A protein surface rich in glutamate poses a chemical problem: its carboxylates are well solvated, and a binder that covers them must replace the water they lose while making use of the nonpolar groups between them. The carrier domain-containing protein from Eubacteriales presents such a site, spread over helices and adjoining loops. The binder here is an antibody Fv, with residues numbered sequentially along each chain. All structures and binding effects are computed, not measured, and may be mistaken.

Target sequence: MKEITKEEILEIVNSVQGVEVTINQCDDNLLELGLDSIKFIQIIVSLEETFECEIPDEKLLLTEMNSISKMLEVIQLAVSESNKSTFESSDI

Starting antibody: VH: EVQLQQSGAELVKPGSSVKISCKTSGDSFKFGFMNWVKQSHGKSLEWIGNIFPGNGNTRYNQKFKGKATLTVDKSSSTAYIQLNSLTSEDSAVYYCARASRSLTLEYGYALAYWGQGTTLTVSS VL: DIVMTQSPASLSASVGDTVTITCRASEFIDNYLTWYQQKQGGSPQLLVYAASNLGDAVPSRFSGSGSGTQFSLKINRLQPEDFGTYYCQHSLTVLLAFGGGTKLEIK

Modelled complex:
Amino acid sequence: MKEITKEEILEIVNSVQGVEVTINQCDDNLLELGLDSIKFIQIIVSLEETFECEIPDEKLLLTEMNSISKMLEVIQLAVSESNKSTFESSDI
Amino acid sequence: EVQLQQSGAELVKPGSSVKISCKTSGDSFKFGFMNWVKQSHGKSLEWIGNIFPGNGNTRYNQKFKGKATLTVDKSSSTAYIQLNSLTSEDSAVYYCARASRSLTLEYGYALAYWGQGTTLTVSS
Amino acid sequence: DIVMTQSPASLSASVGDTVTITCRASEFIDNYLTWYQQKQGGSPQLLVYAASNLGDAVPSRFSGSGSGTQFSLKINRLQPEDFGTYYCQHSLTVLLAFGGGTKLEIK
Repeated sequence: MKEITKEEILEIVNSVQGVEVTINQCDDNLLELGLDSIKFIQIIVSLEETFECEIPDEKLLLTEMNSISKMLEVIQLAVSESNKSTFESSDI
Repeated sequence: EVQLQQSGAELVKPGSSVKISCKTSGDSFKFGFMNWVKQSHGKSLEWIGNIFPGNGNTRYNQKFKGKATLTVDKSSSTAYIQLNSLTSEDSAVYYCARASRSLTLEYGYALAYWGQGTTLTVSS
Repeated sequence: DIVMTQSPASLSASVGDTVTITCRASEFIDNYLTWYQQKQGGSPQLLVYAASNLGDAVPSRFSGSGSGTQFSLKINRLQPEDFGTYYCQHSLTVLLAFGGGTKLEIK
């Protein structure tokens, strides 16, 4: 099972135009750093595209994903569920 | 080991366009910003911009907006810079560069890996 | 935008000398300052990261220091292979900027 890192999440978040989160801000509330709902959606799309996963609807809330660390937790679970589904359906 | 291999030197005429490639080997292409840097002969380094290969998102130094276009081809692990409307001021060595993924969280975006450089000469 | 100001622009020194190069950031960058060495005909090479950490295989005669906005690179007992150009760069964010460089020439 591939382990996802805070660095990977941070890079994706910082790939969104107008978002600049420093390395020491991984636990900071992104709303207080200027994240708006448009940028949040762009981050979600970027996370799903890069990790080839789907974030559950119940986790698509700013209260659940308002920091790099919280995004990491959600993405780790989403990728784990995707890998488990792929593993169970493939002949390995 | 991560290696960045750039395409060869280019000699072109003013007004034309050129596309320079940078192929990543030895690690993930998807993660880690690909940076492009210009160095005019005998002059300092200028950051052009970057692209995140995982989603294709770009950022540009304002000086290079409209001059440079950054793209990636994930299937070949290759990043590209296209330079348009070339003039003699675009003559330079162009580098691609990446930070070390294992060190970025602790050490920031220090560029650990550099391509060999591609010399572009624009002459009439 | 964070602007990096590097001094001196050029420096002449003899083998065995100790030299110091300085770099100033226009904004607070904590310790996220990187130094590169570029020898003639080569690509820049990572020398120091996070202000004071030596890159792989970098001799201990190199040392970096500073934090906030003021940084320096010190080279003790210069060797012939140390001549070249040195660049600072902030590495705090993905929006990078380089100093103007310091050309270190043999006297």

The heavy-chain loops cover the target's helical residues from E7 to S15 and reach T50 and F51, while the light chain meets the target loop from E20 to N24. Each candidate is built on, and compared with, the current lead, initially the starting antibody.

The first candidate is heavy-chain L103->F/T104->S/L105->I, in CDR-H3. L103 has no lasting contact, T104 grazes target E7, E11 and I23, and L105 rests against E7 and I23. With these substitutions in place, predicted binding stays about level, and the lead is unchanged. F103 lies against target E7 and E11, while I105 keeps I23 and hydrogen-bonds to E7 through its backbone. The added contacts bring no clear net gain.

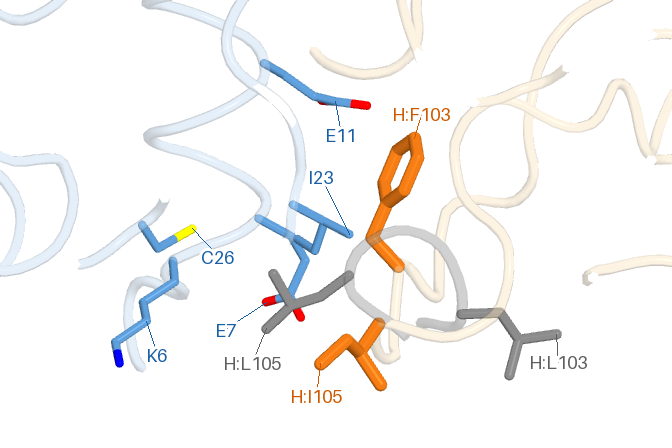
Heavy-chain L103->F/L105->I near target E7, E11 and I23, with old side chains gray, new ones orange and target residues blue. The close-ups each come from a single predicted structure, whose polar contacts are dashed; the text counts only contacts that most of the models share.

Heavy-chain F33->V/N55->D/R59->K alters CDR-H1 and CDR-H2. F33 covers target E11, N14 and S15; N55 hydrogen-bonds to S15 and S46; R59 binds the backbone of N14, V16 and V19 and pairs with E20. In this binder, the set reduces predicted binding, and no reliable complex emerges. Valine offers less surface, aspartate brings negative charge to an acidic site, and lysine lacks arginine's spread of donors; any could contribute.

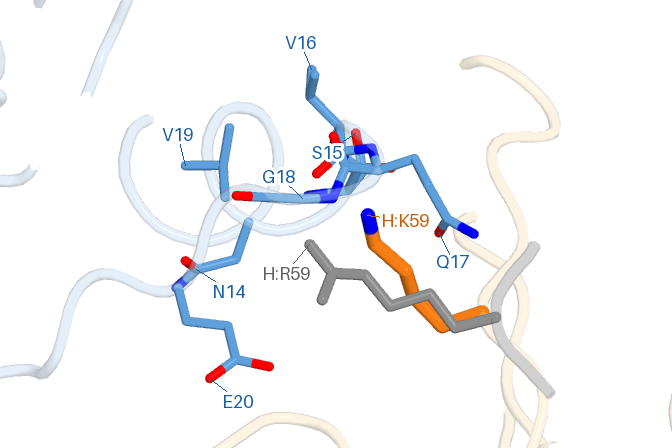
Heavy-chain R59->K, overlaid on the lead's pose, with target N14, V16, V19 and E20.

Next comes heavy-chain F33->Y/G54->T/S102->P/T104->G. Beside the packed ring of F33, G54 skims target E49 and T50, and S102 and T104 lightly meet E7. Predicted affinity for the target worsens, and the binding geometry is uncertain. Exchanges involving glycine and proline may reshape the loops, or the new hydroxyl may fit poorly.

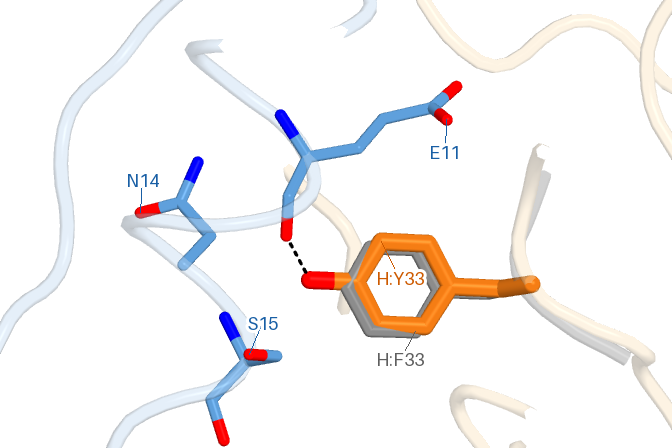
Heavy-chain F33->Y with target E11, N14 and S15.

Heavy-chain F31->R/G54->K/R59->H removes the CDR-H1 ring lying on target E8, T50 and F51, the glycine near E49, and the arginine paired with E20. The expected effect on affinity is detrimental, with no dependable pose. Positive charge might seem suited to this target, but at position 31 it probably replaces useful nonpolar packing.

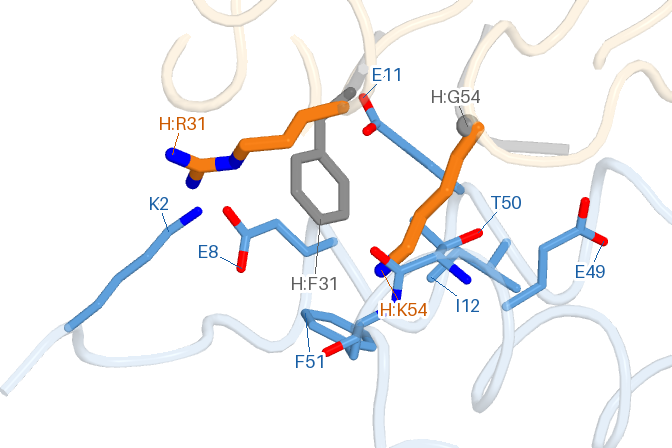
Heavy-chain F31->R/G54->K, overlaid on the lead's pose, with target E8, E49, T50 and F51.

In heavy-chain S102->R/L103->R/G108->Y, the original residues contribute little directly: S102 brushes target E7, G108 brushes I23, and L103 makes no sustained contact. Computed affinity following the change turns out lower, and the antibody cannot be placed with confidence. Arginines near glutamates are evidently no guarantee, and a ring replacing glycine may distort CDR-H3.

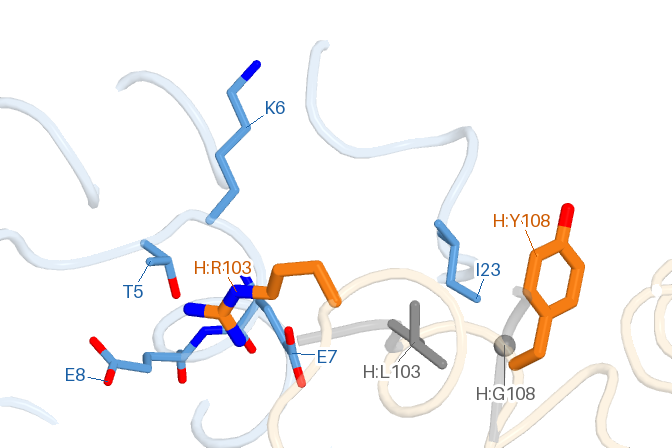
Heavy-chain L103->R/G108->Y, overlaid on the lead's pose, with target E7, E8 and I23.

Heavy-chain G32->Y/G54->Y/R101->K/G108->I enlarges three glycines. The G32 backbone hydrogen-bonds to target E11, G54 and G108 touch the target only lightly, and R101 forms a salt bridge with E8 while sitting near the like-charged K2. Modelled binding after these substitutions is weaker, without a trustworthy complex. Crowding or backbone strain at the former glycines is plausible.

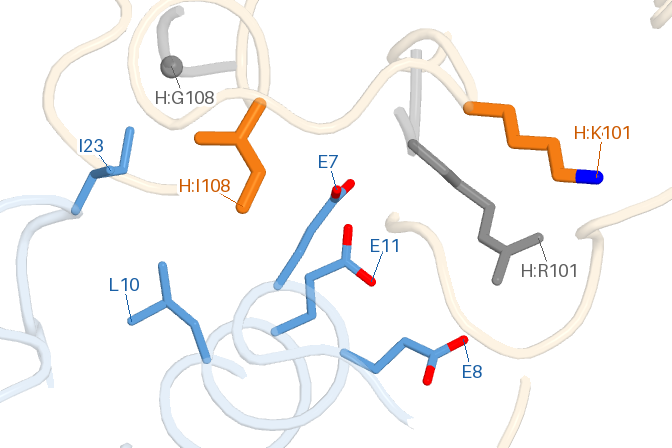
Heavy-chain R101->K/G108->I, overlaid on the lead's pose, with target E7, E8, E11 and I23.

Heavy-chain G32->A/F33->A changes the neighbors that meet target E11, one through its backbone and the other through a ring also covering N14 and S15. With both alanines in place, predicted binding falls, and the pose is unresolved. Losing the ring may leave a gap, although the methyl group added at position 32 could also interfere.

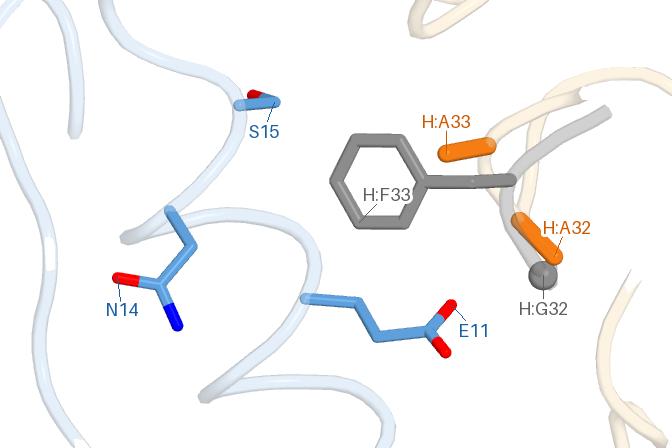
Heavy-chain G32->A/F33->A with target E11, N14 and S15.

The next candidate combines heavy-chain A99->V with light-chain T93->Y. A99 has no regular target contact, and T93, in CDR-L3, just reaches target T22. In this binder, the pair boosts predicted binding and becomes the current lead. Y93 spreads over target E20 and T22, V99 grazes E11, and heavy-chain F31 gains I12, although heavy-chain K30 and light-chain L95 lose packing. The ring plausibly covers the target loop better, but valine may share the credit.

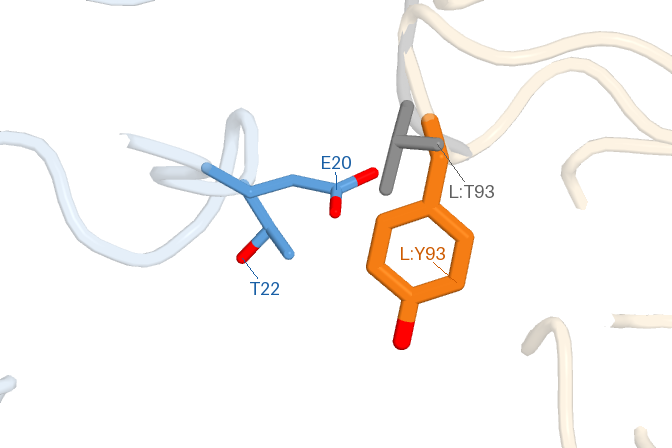
Light-chain T93->Y with target E20 and T22.

Heavy-chain F33->Y/Y109->F/A112->K is then joined to light-chain Y93->N. In the lead, F33 lies on target E11 and S15, Y109 hydrogen-bonds to N14, A112 has no steady contact, and Y93 covers E20 and T22. Predicted affinity for the target worsens greatly, and no credible pose is found. F33->Y again appears in a weaker candidate, suggesting little tolerance for its hydroxyl, though it is never tested alone.

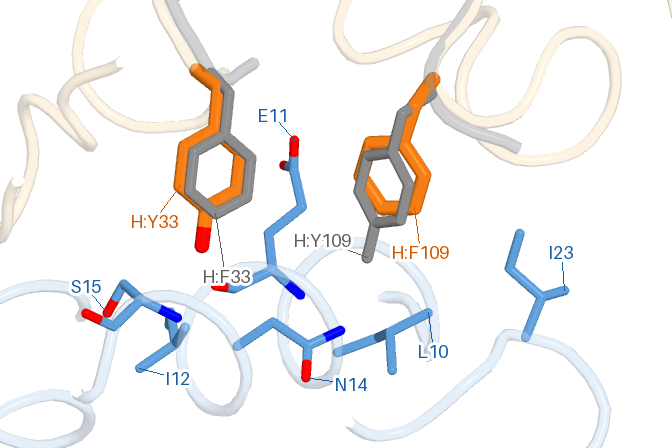
Heavy-chain F33->Y/Y109->F, overlaid on the lead's pose, with target E11, N14 and S15.

Heavy-chain F31->V/T104->A/L105->F follows. F31 sits against target E8, I12, T50 and F51, L105 leans on E7, and T104 makes no persistent contact. The expected effect on affinity is strongly detrimental, leaving the geometry in doubt. Valine is hydrophobic but probably too short to span the patch that F31 covers; the CDR-H3 changes may add to the cost.

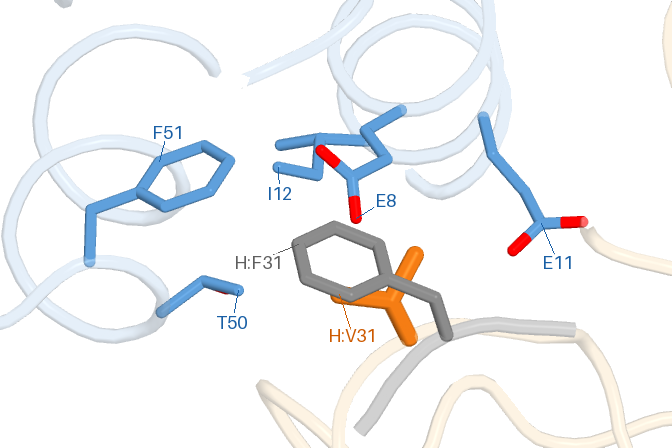
Heavy-chain F31->V with target E8, I12, T50 and F51.

Heavy-chain F31->Y/F52->M/G108->N/Y109->H alters that same ring, the CDR-H2 ring on target E11, I12 and S15, a glycine without stable contact, and the hydrogen-bond partner of N14. Computed affinity following these substitutions turns out much lower, with no reliable arrangement. A hydroxyl may be unwelcome near target F51, and flexible methionine may replace a flat ring poorly, but the causes cannot be separated.

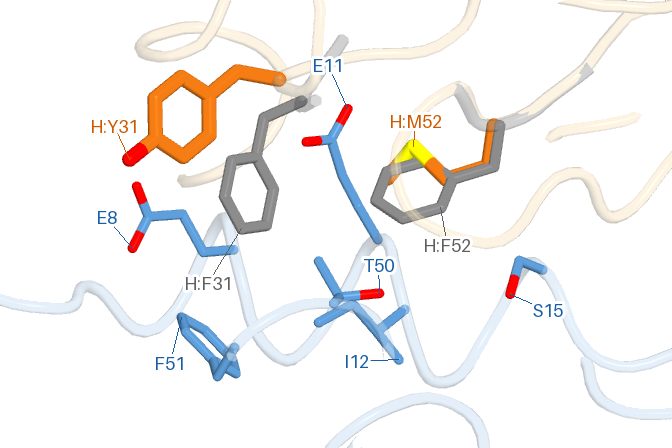
Heavy-chain F31->Y/F52->M, overlaid on the lead's pose, with target E11, I12, S15 and F51.

Another candidate pairs heavy-chain T104->S/Y109->F with light-chain Y93->N. T104 has no steady partner, Y109 bonds to target N14, and Y93 lies over E20 and T22. Predicted binding after the change is about the same, so the lead stands. F109 packs against target L10, N93 retains E20, and light-chain V94 and L95 regain packing, perhaps offsetting lost polar contacts. Since Y109->F and Y93->N are tolerated here, heavy-chain F33->Y or A112->K more likely explains their earlier showing.

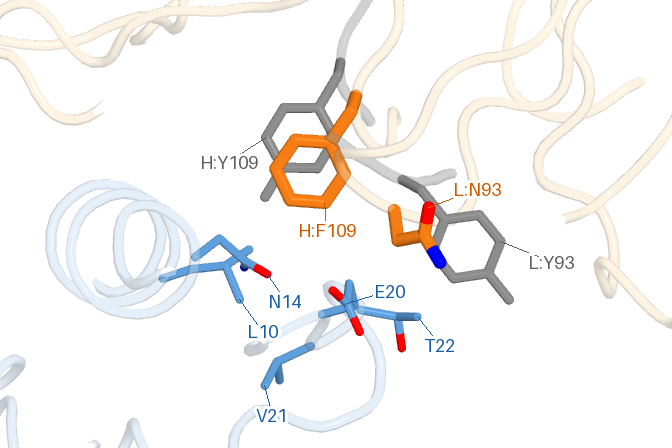
Heavy-chain Y109->F and light-chain Y93->N with target L10, N14, E20 and T22.

Consider heavy-chain K30->T/F52->Y/R59->Q/E106->Y. K30 binds the backbone of target T50 and pairs with E52, F52 covers E11, I12 and S15, R59 bonds to the backbone of N14, V16 and V19, and E106 grazes I23. With this set in place, predicted binding rises, giving a new lead. Y52 preserves the packing and adds a hydrogen bond to target E11, while Q59 keeps the N14 bond. T30 scarcely touches the target, and Y106 has no firm contact. The new bond and the removal of a glutamate near an acidic surface may outweigh the lost salt bridge.

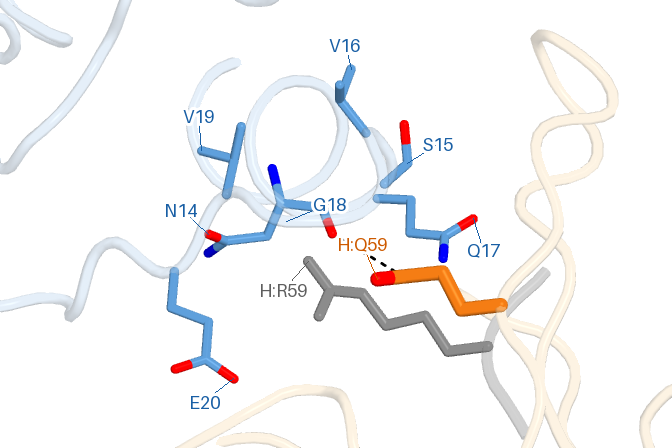
Heavy-chain R59->Q with target N14, S15, V16 and V19.

Heavy-chain T30->V/F31->I/Y109->L replaces a light contact with target T50, the ring on E8, T50 and F51, and the hydrogen bond to N14. In this binder, the combination sharply reduces predicted binding, and no convincing complex forms. Aliphatic side chains may be unable to reproduce the broad, flat surfaces at positions 31 and 109.

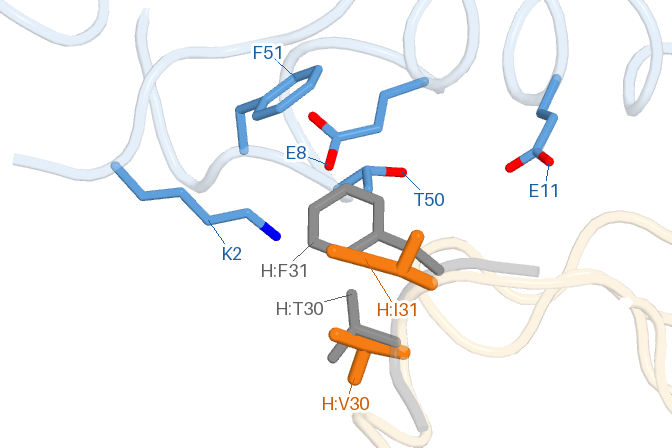
Heavy-chain T30->V/F31->I, overlaid on the lead's pose, with target E8, T50 and F51.

Heavy-chain R101->Y comes next, with light-chain Y93->L. R101 pairs with target E8 close to K2, and Y93 rests on E20 and T22. Predicted affinity for the target worsens. Y101 only skims target E7, E8 and E11, and L93 only skims E20 and T22. A salt bridge and a packed ring both give way to slight contacts, which probably accounts for the decline.

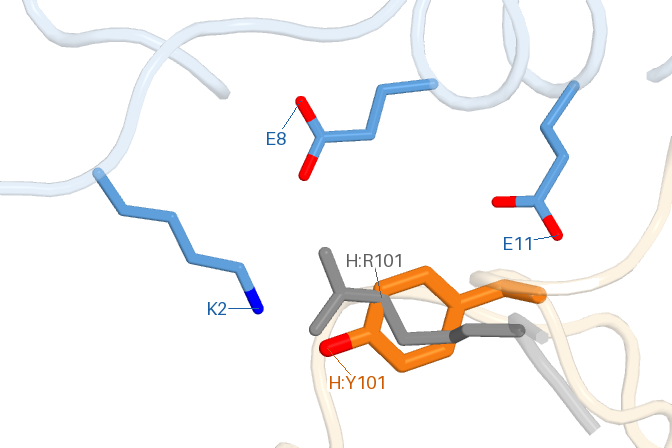
Heavy-chain R101->Y with target K2, E8 and E11.

Heavy-chain F31->I/Y52->R/Y109->H changes the aromatic residues facing target F51, E11 and N14, respectively. The expected effect on affinity is severely detrimental, and the pose cannot be trusted. Arginine could in principle pair with target E11, but may fit less well over I12 and S15. Once more, the loss of F31 is also suspect.

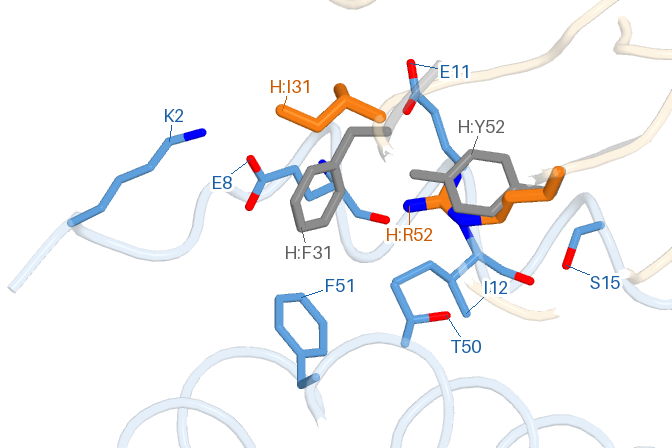
Heavy-chain F31->I/Y52->R, overlaid on the lead's pose, with target E11, I12, S15 and F51.

Heavy-chain R101->Y/L103->E is combined with light-chain V94->P. R101 holds its salt bridge to target E8, L103 has no lasting contact, and V94 lies against N14. Computed affinity following these substitutions turns out higher, and this becomes the current lead. Y101 now packs against target E8 and E11, E103 meets T5, and P94 retains N14. Heavy-chain Y106 settles onto E7, L10 and I23 as L105 withdraws. A rearranged CDR-H3 may explain the gain; the value of Y101 appears to depend on its companions, which here include light-chain Y93.

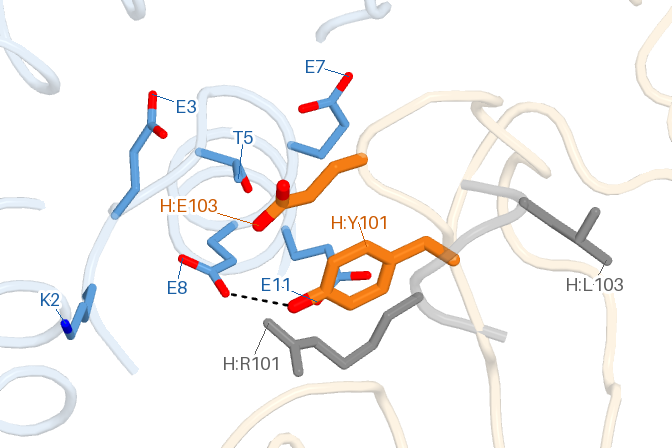
Heavy-chain R101->Y/L103->E with target T5, E7, E8 and E11.

Heavy-chain S28->N/L105->G/A110->I changes positions that have no sustained target contact in the lead. Predicted binding after these substitutions is stronger, and all are kept. The new residues also lack steady contacts, so the interface does not explain the result; an effect on loop shape is possible.

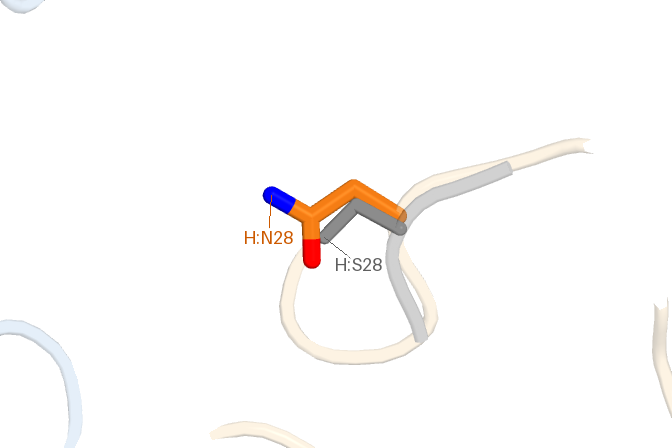
Heavy-chain S28->N, with no target residue close enough to be shown.

This candidate is the best overall, with a confidently modelled interface and far stronger predicted binding than the starting antibody. It carries heavy-chain S28->N/K30->T/F52->Y/R59->Q/A99->V/R101->Y/L103->E/L105->G/E106->Y/A110->I and light-chain T93->Y/V94->P.

Final antibody: VH: EVQLQQSGAELVKPGSSVKISCKTSGDNFTFGFMNWVKQSHGKSLEWIGNIYPGNGNTQYNQKFKGKATLTVDKSSSTAYIQLNSLTSEDSAVYYCARVSYSETGYYGYILAYWGQGTTLTVSS VL: DIVMTQSPASLSASVGDTVTITCRASEFIDNYLTWYQQKQGGSPQLLVYAASNLGDAVPSRFSGSGSGTQFSLKINRLQPEDFGTYYCQHSLYPLLAFGGGTKLEIK

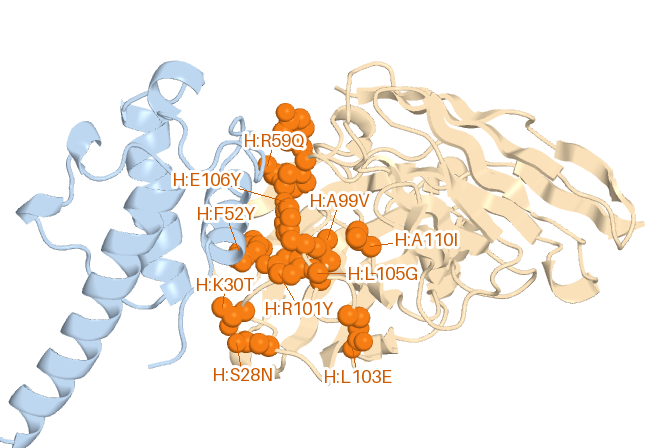
The final complex, with the target pale blue, the binder pale orange and side chains that differ from the start as orange spheres.

For this target, the predictions favor aromatic packing supported by neutral hydrogen-bonding groups. In the heavy chain, they favor phenylalanine at 31, against target E8, T50 and F51, and at 33, against E11 and S15. Tyrosine suits heavy-chain 52, where it both packs and bonds to target E11, and, in the right loop context, 101 and 106, which cover E7, L10, E11 and I23. Heavy-chain N55, N57, Q59 and Y109 supply hydrogen bonds around target N14 and S15, although phenylalanine can be tolerated at 109. Light-chain L92, Y93 and P94 cover target T22, E20 and N14, with some latitude at 93.

The predictions argue against replacing heavy-chain F31 or F33, enlarging heavy-chain glycines 32, 54 and 108, or adding positive charge simply because the target is acidic. These cautions come from combined substitutions, so none is established for a single position. The favored design gives up the starting salt bridges and instead lays rings across the glutamates and the nonpolar residues between them.